A nanobody on a thioesterase superfamily protein: substitutions at the interface

The target is a protein of the thioesterase superfamily from Pseudomonadota, and the binder is a nanobody. Every structure and every effect on binding described here is inferred by computation; none has been observed in an experiment.

Target sequence: MTKALTARRQDFRFLTQIQTRWSDNDMFGHINNVEYYRFFEMIVVEFLRGPCAMDLLNAQVVAFAAESLCRFRRPLSWPNPVSGGLKVESLGTSSVRYTIALFDDSSDEAAAEGHWVHVFVDRHNQRPTPIPALIRQVFQQHLG
Starting nanobody: EVQLVESGGGLVQAGGSLRLSCVASGITDGLDKMAWYRQPPGNERDWVATITGDRTNYADSVKGRFTVSRDNAKNTLYLQMNSLEPEDTATYYCWDVTRVIWGQGTLVTVSS

Residues are numbered sequentially along each chain shown. In the starting model, the nanobody sits on a surface built from target strand residues Phe14, Thr16 and Gln17, loop residues Arg13, Ala53, Met54 and Asp55, and helix residues from Arg49 to Pro51 and from Leu134 to His142. Its framework covers one edge: Glu44 forms a salt bridge with the target's Arg13, Trp47 packs on Phe14, Gly50 and Pro51, and Asp60 hydrogen-bonds to the backbone of Gln17. In CDR2, Thr50 hydrogen-bonds to the backbone of Gly50 and packs on Gly50 and Ala53, Asn57 packs on Gly50, and Arg55 lies close to Arg49, which has the same charge. In CDR3, Trp95 packs on Val138, Val97 on Ala53 and Leu134, and Val100 on Leu134. This design is the first running best.

1. What does p.Thr52Lys do in CDR2? The design is a poorer predicted binder, and the running best stays as it was. Thr52 makes only slight contact with the target's Ala53. The model gives no reliable placement for Lys52, so its new contacts cannot be read. One plausible reason is that a long, charged chain gains little beside a small, nonpolar alanine.

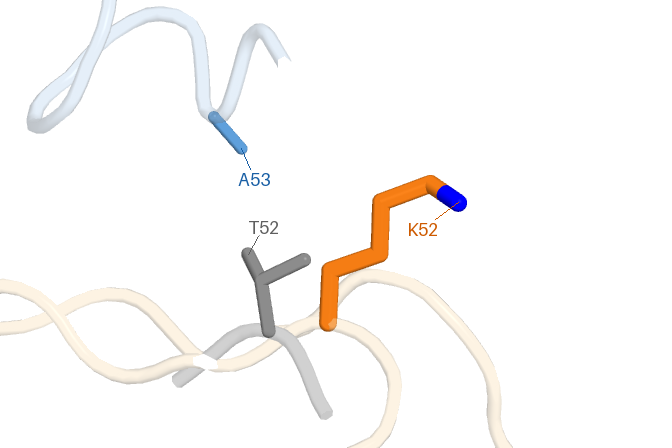
Close-up of p.Thr52Lys, with the old side chain in gray, the new one in orange and the target's Ala53 in blue. Only one of the repeated predictions is pictured each time, with dashes for its possible hydrogen bonds; only those that persist from model to model count as bonds in the text.

2. What if two CDR2 threonines change together, p.Thr50Ala and p.Thr52Val? The modelled interface deteriorates, and neither substitution is kept. Thr50 hydrogen-bonds to the backbone of the target's Gly50, whereas Thr52 only grazes Ala53. Neither new residue is placed reliably. Alanine's side chain cannot hydrogen-bond, which may explain part of the loss, but the pair does not separate the two effects.

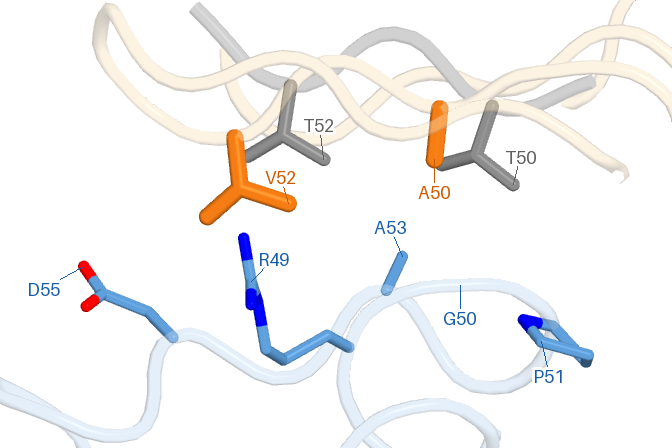
Close-up of p.Thr50Ala and p.Thr52Val, with target residues Arg49, Gly50, Pro51, Ala53 and Asp55.

3. How does the interface respond to p.Lys33Asp in CDR1 combined with p.Thr50Ser in CDR2? This design is predicted to bind more weakly, so the running best is unchanged. Lys33 has a light contact with the target's Ala53, and Thr50 has its hydrogen bond and packing. Serine keeps a hydroxyl group, while aspartate reverses the charge at position 33; that reversal may be the more disruptive change. Without a dependable pose or a single-substitution design, this remains a guess.

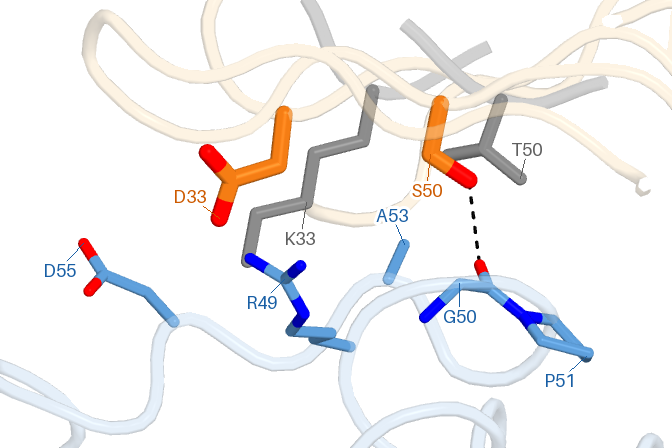
Close-up of p.Thr50Ser and p.Lys33Asp, with target residues Arg49, Gly50, Pro51, Ala53 and Asp55.

4. In CDR3, what follows from p.Thr98Tyr? A poorer predicted binder, which is set aside. Thr98 lies at the margin of the target's Leu134 and touches it only lightly. No trustworthy position emerges for Tyr98. Its much larger side chain may be hard to fit here, though the contacts do not show this directly.

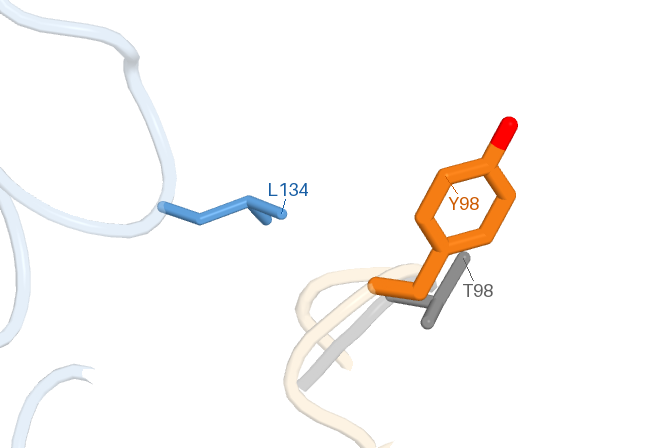
Close-up of p.Thr98Tyr, with the target's Leu134.

5. What happens when p.Thr50Ile is the only substitution? The modelled interface again deteriorates, and threonine stays. Thr50 hydrogen-bonds to the backbone of the target's Gly50 and packs on Gly50 and Ala53. Isoleucine could still offer nonpolar surface, but its side chain cannot form a hydrogen bond, a likely reason for the loss. Its own pose is too uncertain to confirm this.

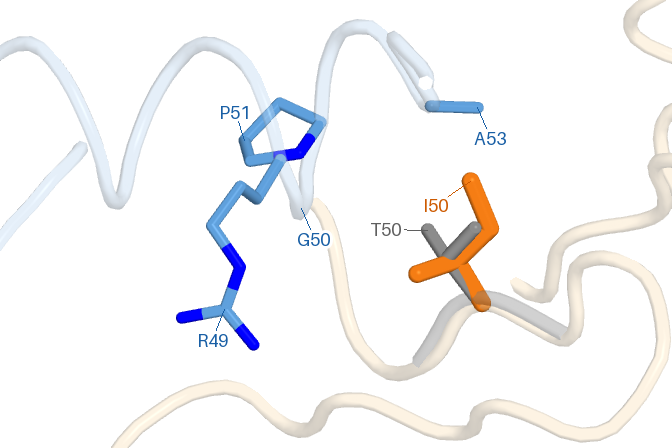
Close-up of p.Thr50Ile, the variant laid onto the earlier design's pose, with target residues Arg49, Gly50, Pro51 and Ala53.

6. Can p.Thr98Leu make more of the neighboring leucine? The design is predicted to bind more weakly, and the running best stands. A nonpolar side chain might seem a natural partner for the target's Leu134, which Thr98 only brushes. Yet Leu98 has no reliable placement, and the contacts do not account for the result. Its greater bulk is one possible cause.

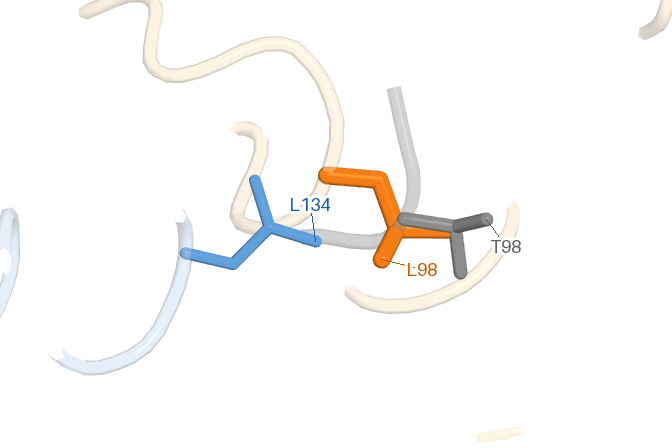
Close-up of p.Thr98Leu, with the target's Leu134.

7. Does a branched side chain fare differently, as in p.Thr98Ile? It too makes a poorer predicted binder, and Thr98 is retained. Isoleucine shares threonine's branching but is larger and lacks the hydroxyl group. Here again the model offers no dependable contact with the target's Leu134. Tyrosine, leucine and isoleucine are all bulkier than threonine, so limited room would fit all these results without being proved by them.

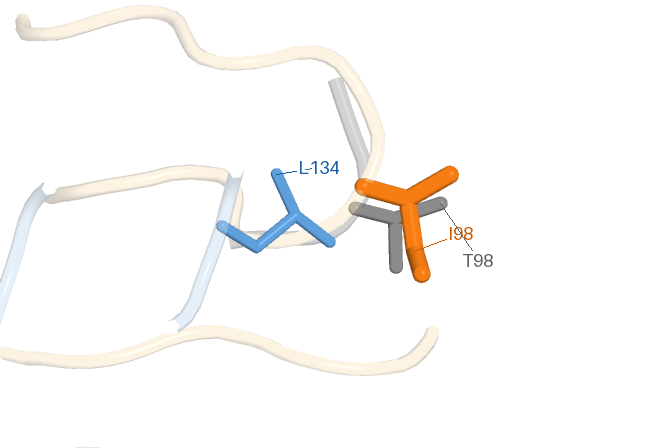
Close-up of p.Thr98Ile, the variant laid onto the earlier design's pose, with the target's Leu134.

8. What does p.Asn57Met change at the end of CDR2? The modelled interface improves greatly, and this design becomes the running best, carrying Met57 forward. Asn57 packs only on the target's Gly50. Met57 keeps that contact and also packs on Glu46 and Arg49. The likely advantage is a longer, nonpolar side chain that covers more of the helix surface than the short, polar asparagine.

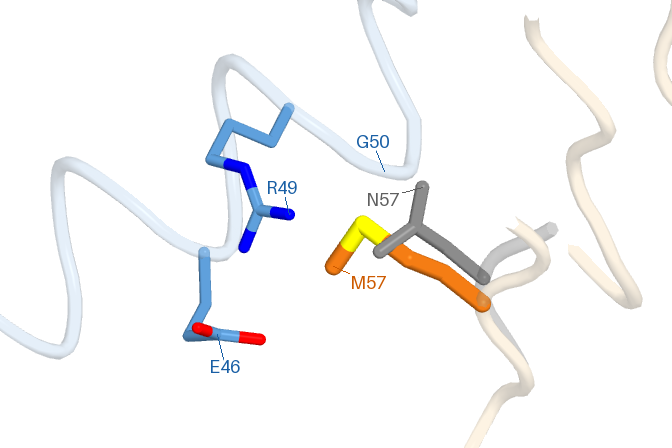
Close-up of p.Asn57Met, with target residues Glu46, Arg49 and Gly50.

9. With Met57 in place, what comes of p.Thr50Ile and p.Arg55Phe together in CDR2? This is a far poorer predicted binder, and both substitutions are dropped. Thr50 still hydrogen-bonds to the backbone of the target's Gly50, and Arg55 sits near the like-charged Arg49. Removing that charge does not rescue the pair. Losing the Thr50 hydrogen bond may contribute, as p.Thr50Ile is unfavorable alone, but the share due to Phe55 is unknown.

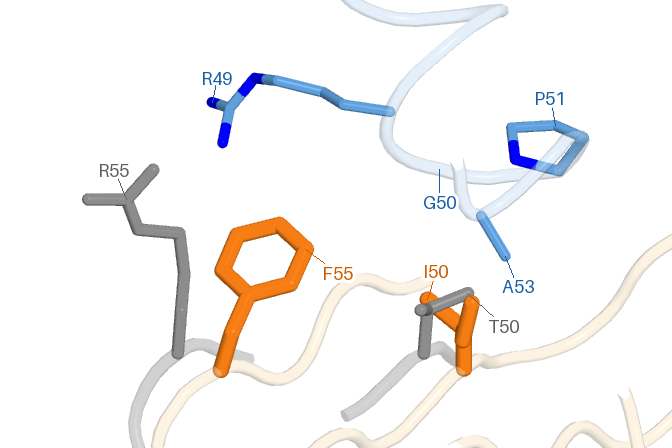
Close-up of p.Thr50Ile and p.Arg55Phe, with target residues Arg49, Gly50, Pro51 and Ala53.

10. How do p.Lys33Ser in CDR1 and p.Trp95Phe in CDR3 act as a pair? The design is predicted to bind much more weakly, leaving the running best in place. Trp95 packs on the target's Leu134 and Val138, whereas Phe95 makes only marginal contact with Gln137. Ser33 keeps a light touch on Ala53 but loses the one on Asp55. Elsewhere, Trp102 gains packing on Gln141 while Trp47 loses a hydrogen bond to the backbone of Gly50. The smaller aromatic ring probably covers too little surface, though Ser33 may share the blame.

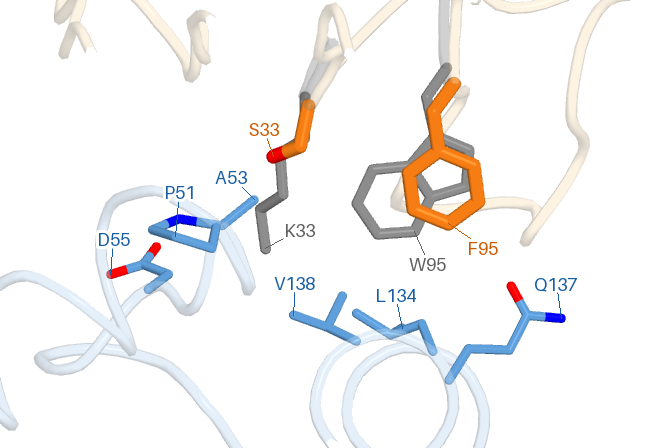
Close-up of p.Trp95Phe and p.Lys33Ser, with target residues Pro51, Ala53, Asp55, Leu134, Gln137 and Val138.

11. What if both CDR1 and CDR2 receive a phenylalanine, p.Lys33Phe and p.Thr52Phe? The modelled interface improves, and both join Met57 in the new running best. Lys33 only grazes the target's Ala53 and Asp55; Phe33 packs on Cys52, Ala53, Leu134 and Val138. Thr52 has no steady contact, while Phe52 packs on Ala53. Arg55 also gains a hydrogen bond to the backbone of Ala53, and Tyr37 gains one to His142. In exchange, Asp46 loses its salt bridge with Arg13, and Arg45 loses its backbone hydrogen bond to the same residue. Nonpolar rings plausibly suit this largely nonpolar patch, but the gain belongs to the pair.

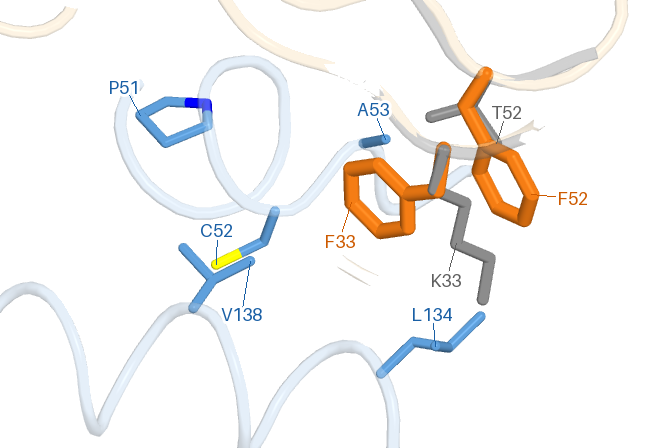
Close-up of p.Lys33Phe and p.Thr52Phe, the old binder laid onto the new pose, with target residues Pro51, Cys52, Ala53, Leu134 and Val138.

12. Where do p.Phe33Ile in CDR1 and p.Val97Met in CDR3 lead? To a better predicted binder, which becomes the running best with both substitutions. Ile33 keeps only the packing on the target's Leu134, a narrower contact than Phe33 had. Met97 packs on Leu134, which Val97 barely reached. The salt bridge between Asp46 and Arg13 returns, while Phe52 loses its packing on Ala53. Methionine's longer nonpolar chain may help, but the two effects cannot be separated.

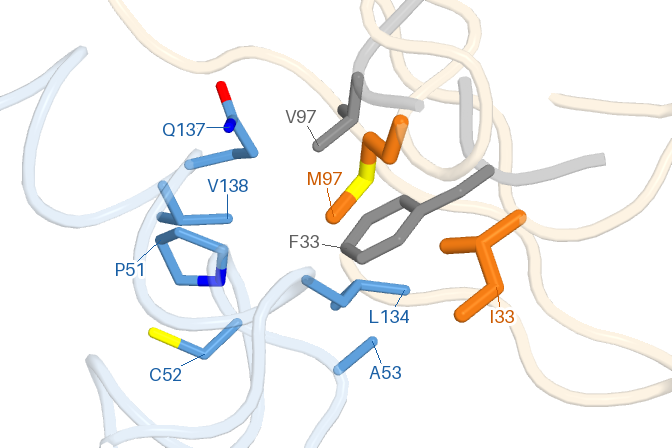
Close-up of p.Phe33Ile and p.Val97Met, with target residues Pro51, Cys52, Ala53, Leu134, Gln137 and Val138.

13. Can position 33 go smaller still, with p.Ile33Ala? This design is predicted to bind more tightly, so Ala33 is carried forward in the new running best. Ala33 still packs on the target's Leu134. Meanwhile Phe52, in CDR2, packs on both Ala53 and Leu134, neither of which it packed on before. The smaller side chain may leave room for the phenylalanine to settle there.

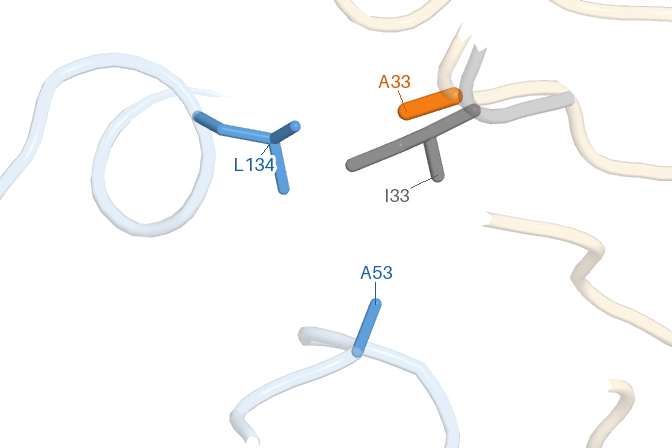
Close-up of p.Ile33Ala, with target residues Ala53 and Leu134.

14. What do p.Ala33Gly and p.Arg55Tyr do together? The modelled interface deteriorates severely, and neither substitution is kept. Ala33 packs on the target's Leu134, while Arg55 hydrogen-bonds to the backbone of Ala53 and packs on Asp55. The model places neither new residue dependably. Tyrosine lacks the positive charge that suits a neighboring aspartate, a possible reason, but glycine's effect is not isolated.

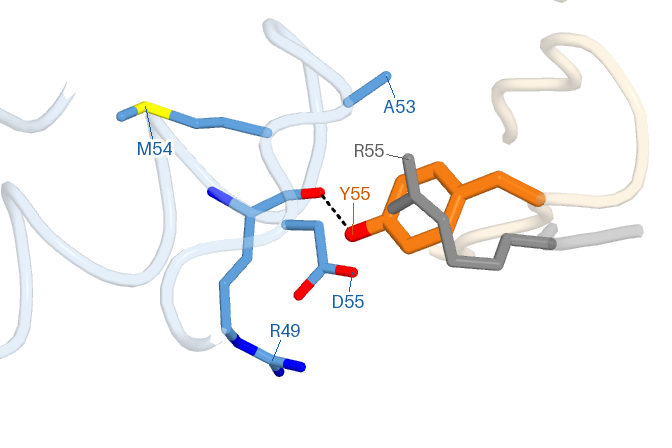
Close-up of p.Arg55Tyr, with target residues Arg49, Ala53, Met54 and Asp55.

15. Is an aromatic ring needed in CDR2, or will p.Phe52Leu serve? The prediction is essentially level, and the running best keeps Phe52. Leu52 retains the packing on the target's Ala53 but loses that on Leu134. Both side chains are nonpolar and sizeable, which may be why the exchange costs so little.

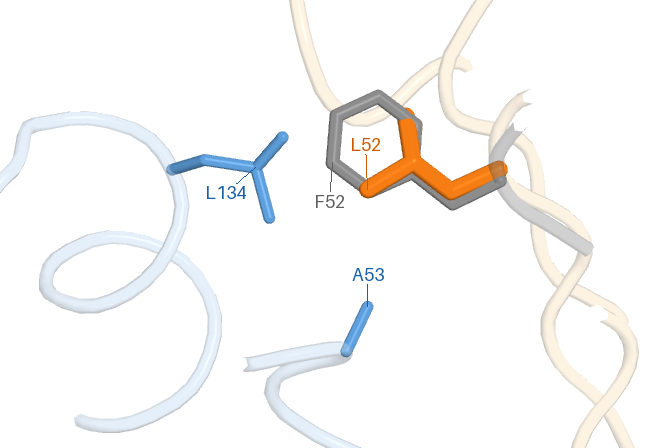
Close-up of p.Phe52Leu, with target residues Ala53 and Leu134.

The overall best is therefore the design with p.Lys33Ala, p.Thr52Phe, p.Asn57Met and p.Val97Met relative to the start. It is a far better predicted binder than the starting nanobody.

Final nanobody: EVQLVESGGGLVQAGGSLRLSCVASGITDGLDAMAWYRQPPGNERDWVATIFGDRTMYADSVKGRFTVSRDNAKNTLYLQMNSLEPEDTATYYCWDMTRVIWGQGTLVTVSS

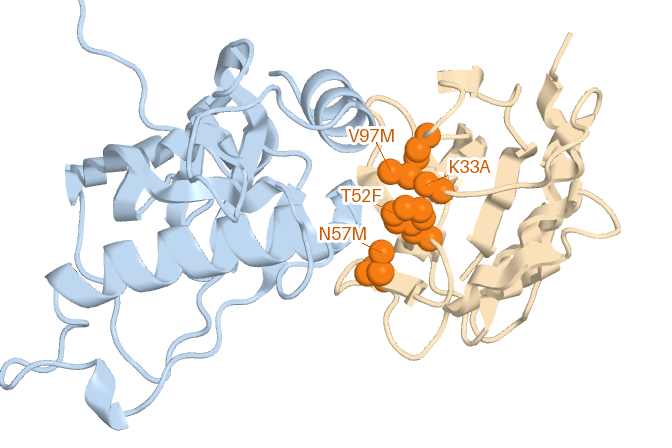
The whole final complex, with the target in pale blue, the binder in pale orange and the side chains that differ from the start as orange spheres.

What does this target want from a binder? The predictions favor nonpolar side chains against its Ala53 and Leu134. At binder position 57, a long, flexible methionine is the clearest single gain. Position 52 suits a sizeable nonpolar residue, with phenylalanine and leucine about equal, while lysine is unfavorable. Position 33 favors a small alanine over isoleucine once Phe52 and Met97 are present; aspartate, serine and glycine appear only in losing pairs. Methionine at 97 looks helpful, though it was never tested alone.

Other positions are better left alone. Thr50 should keep its hydrogen-bonding side chain, since isoleucine is unfavorable by itself. Thr98 tolerates none of the bulkier residues tried. Trp95 provides broad packing on the helix, and Arg55 comes to hydrogen-bond to the backbone of Ala53 beside Asp55; replacing either coincides with a large predicted loss, though always alongside another substitution. In the framework, Trp47 covers Phe14, Gly50 and Pro51, Asp46 pairs with Arg13, and Asp60 hydrogen-bonds to Thr16 and the backbone of Gln17. These residues were never varied, so their contacts suggest keeping them but do not prove they are needed.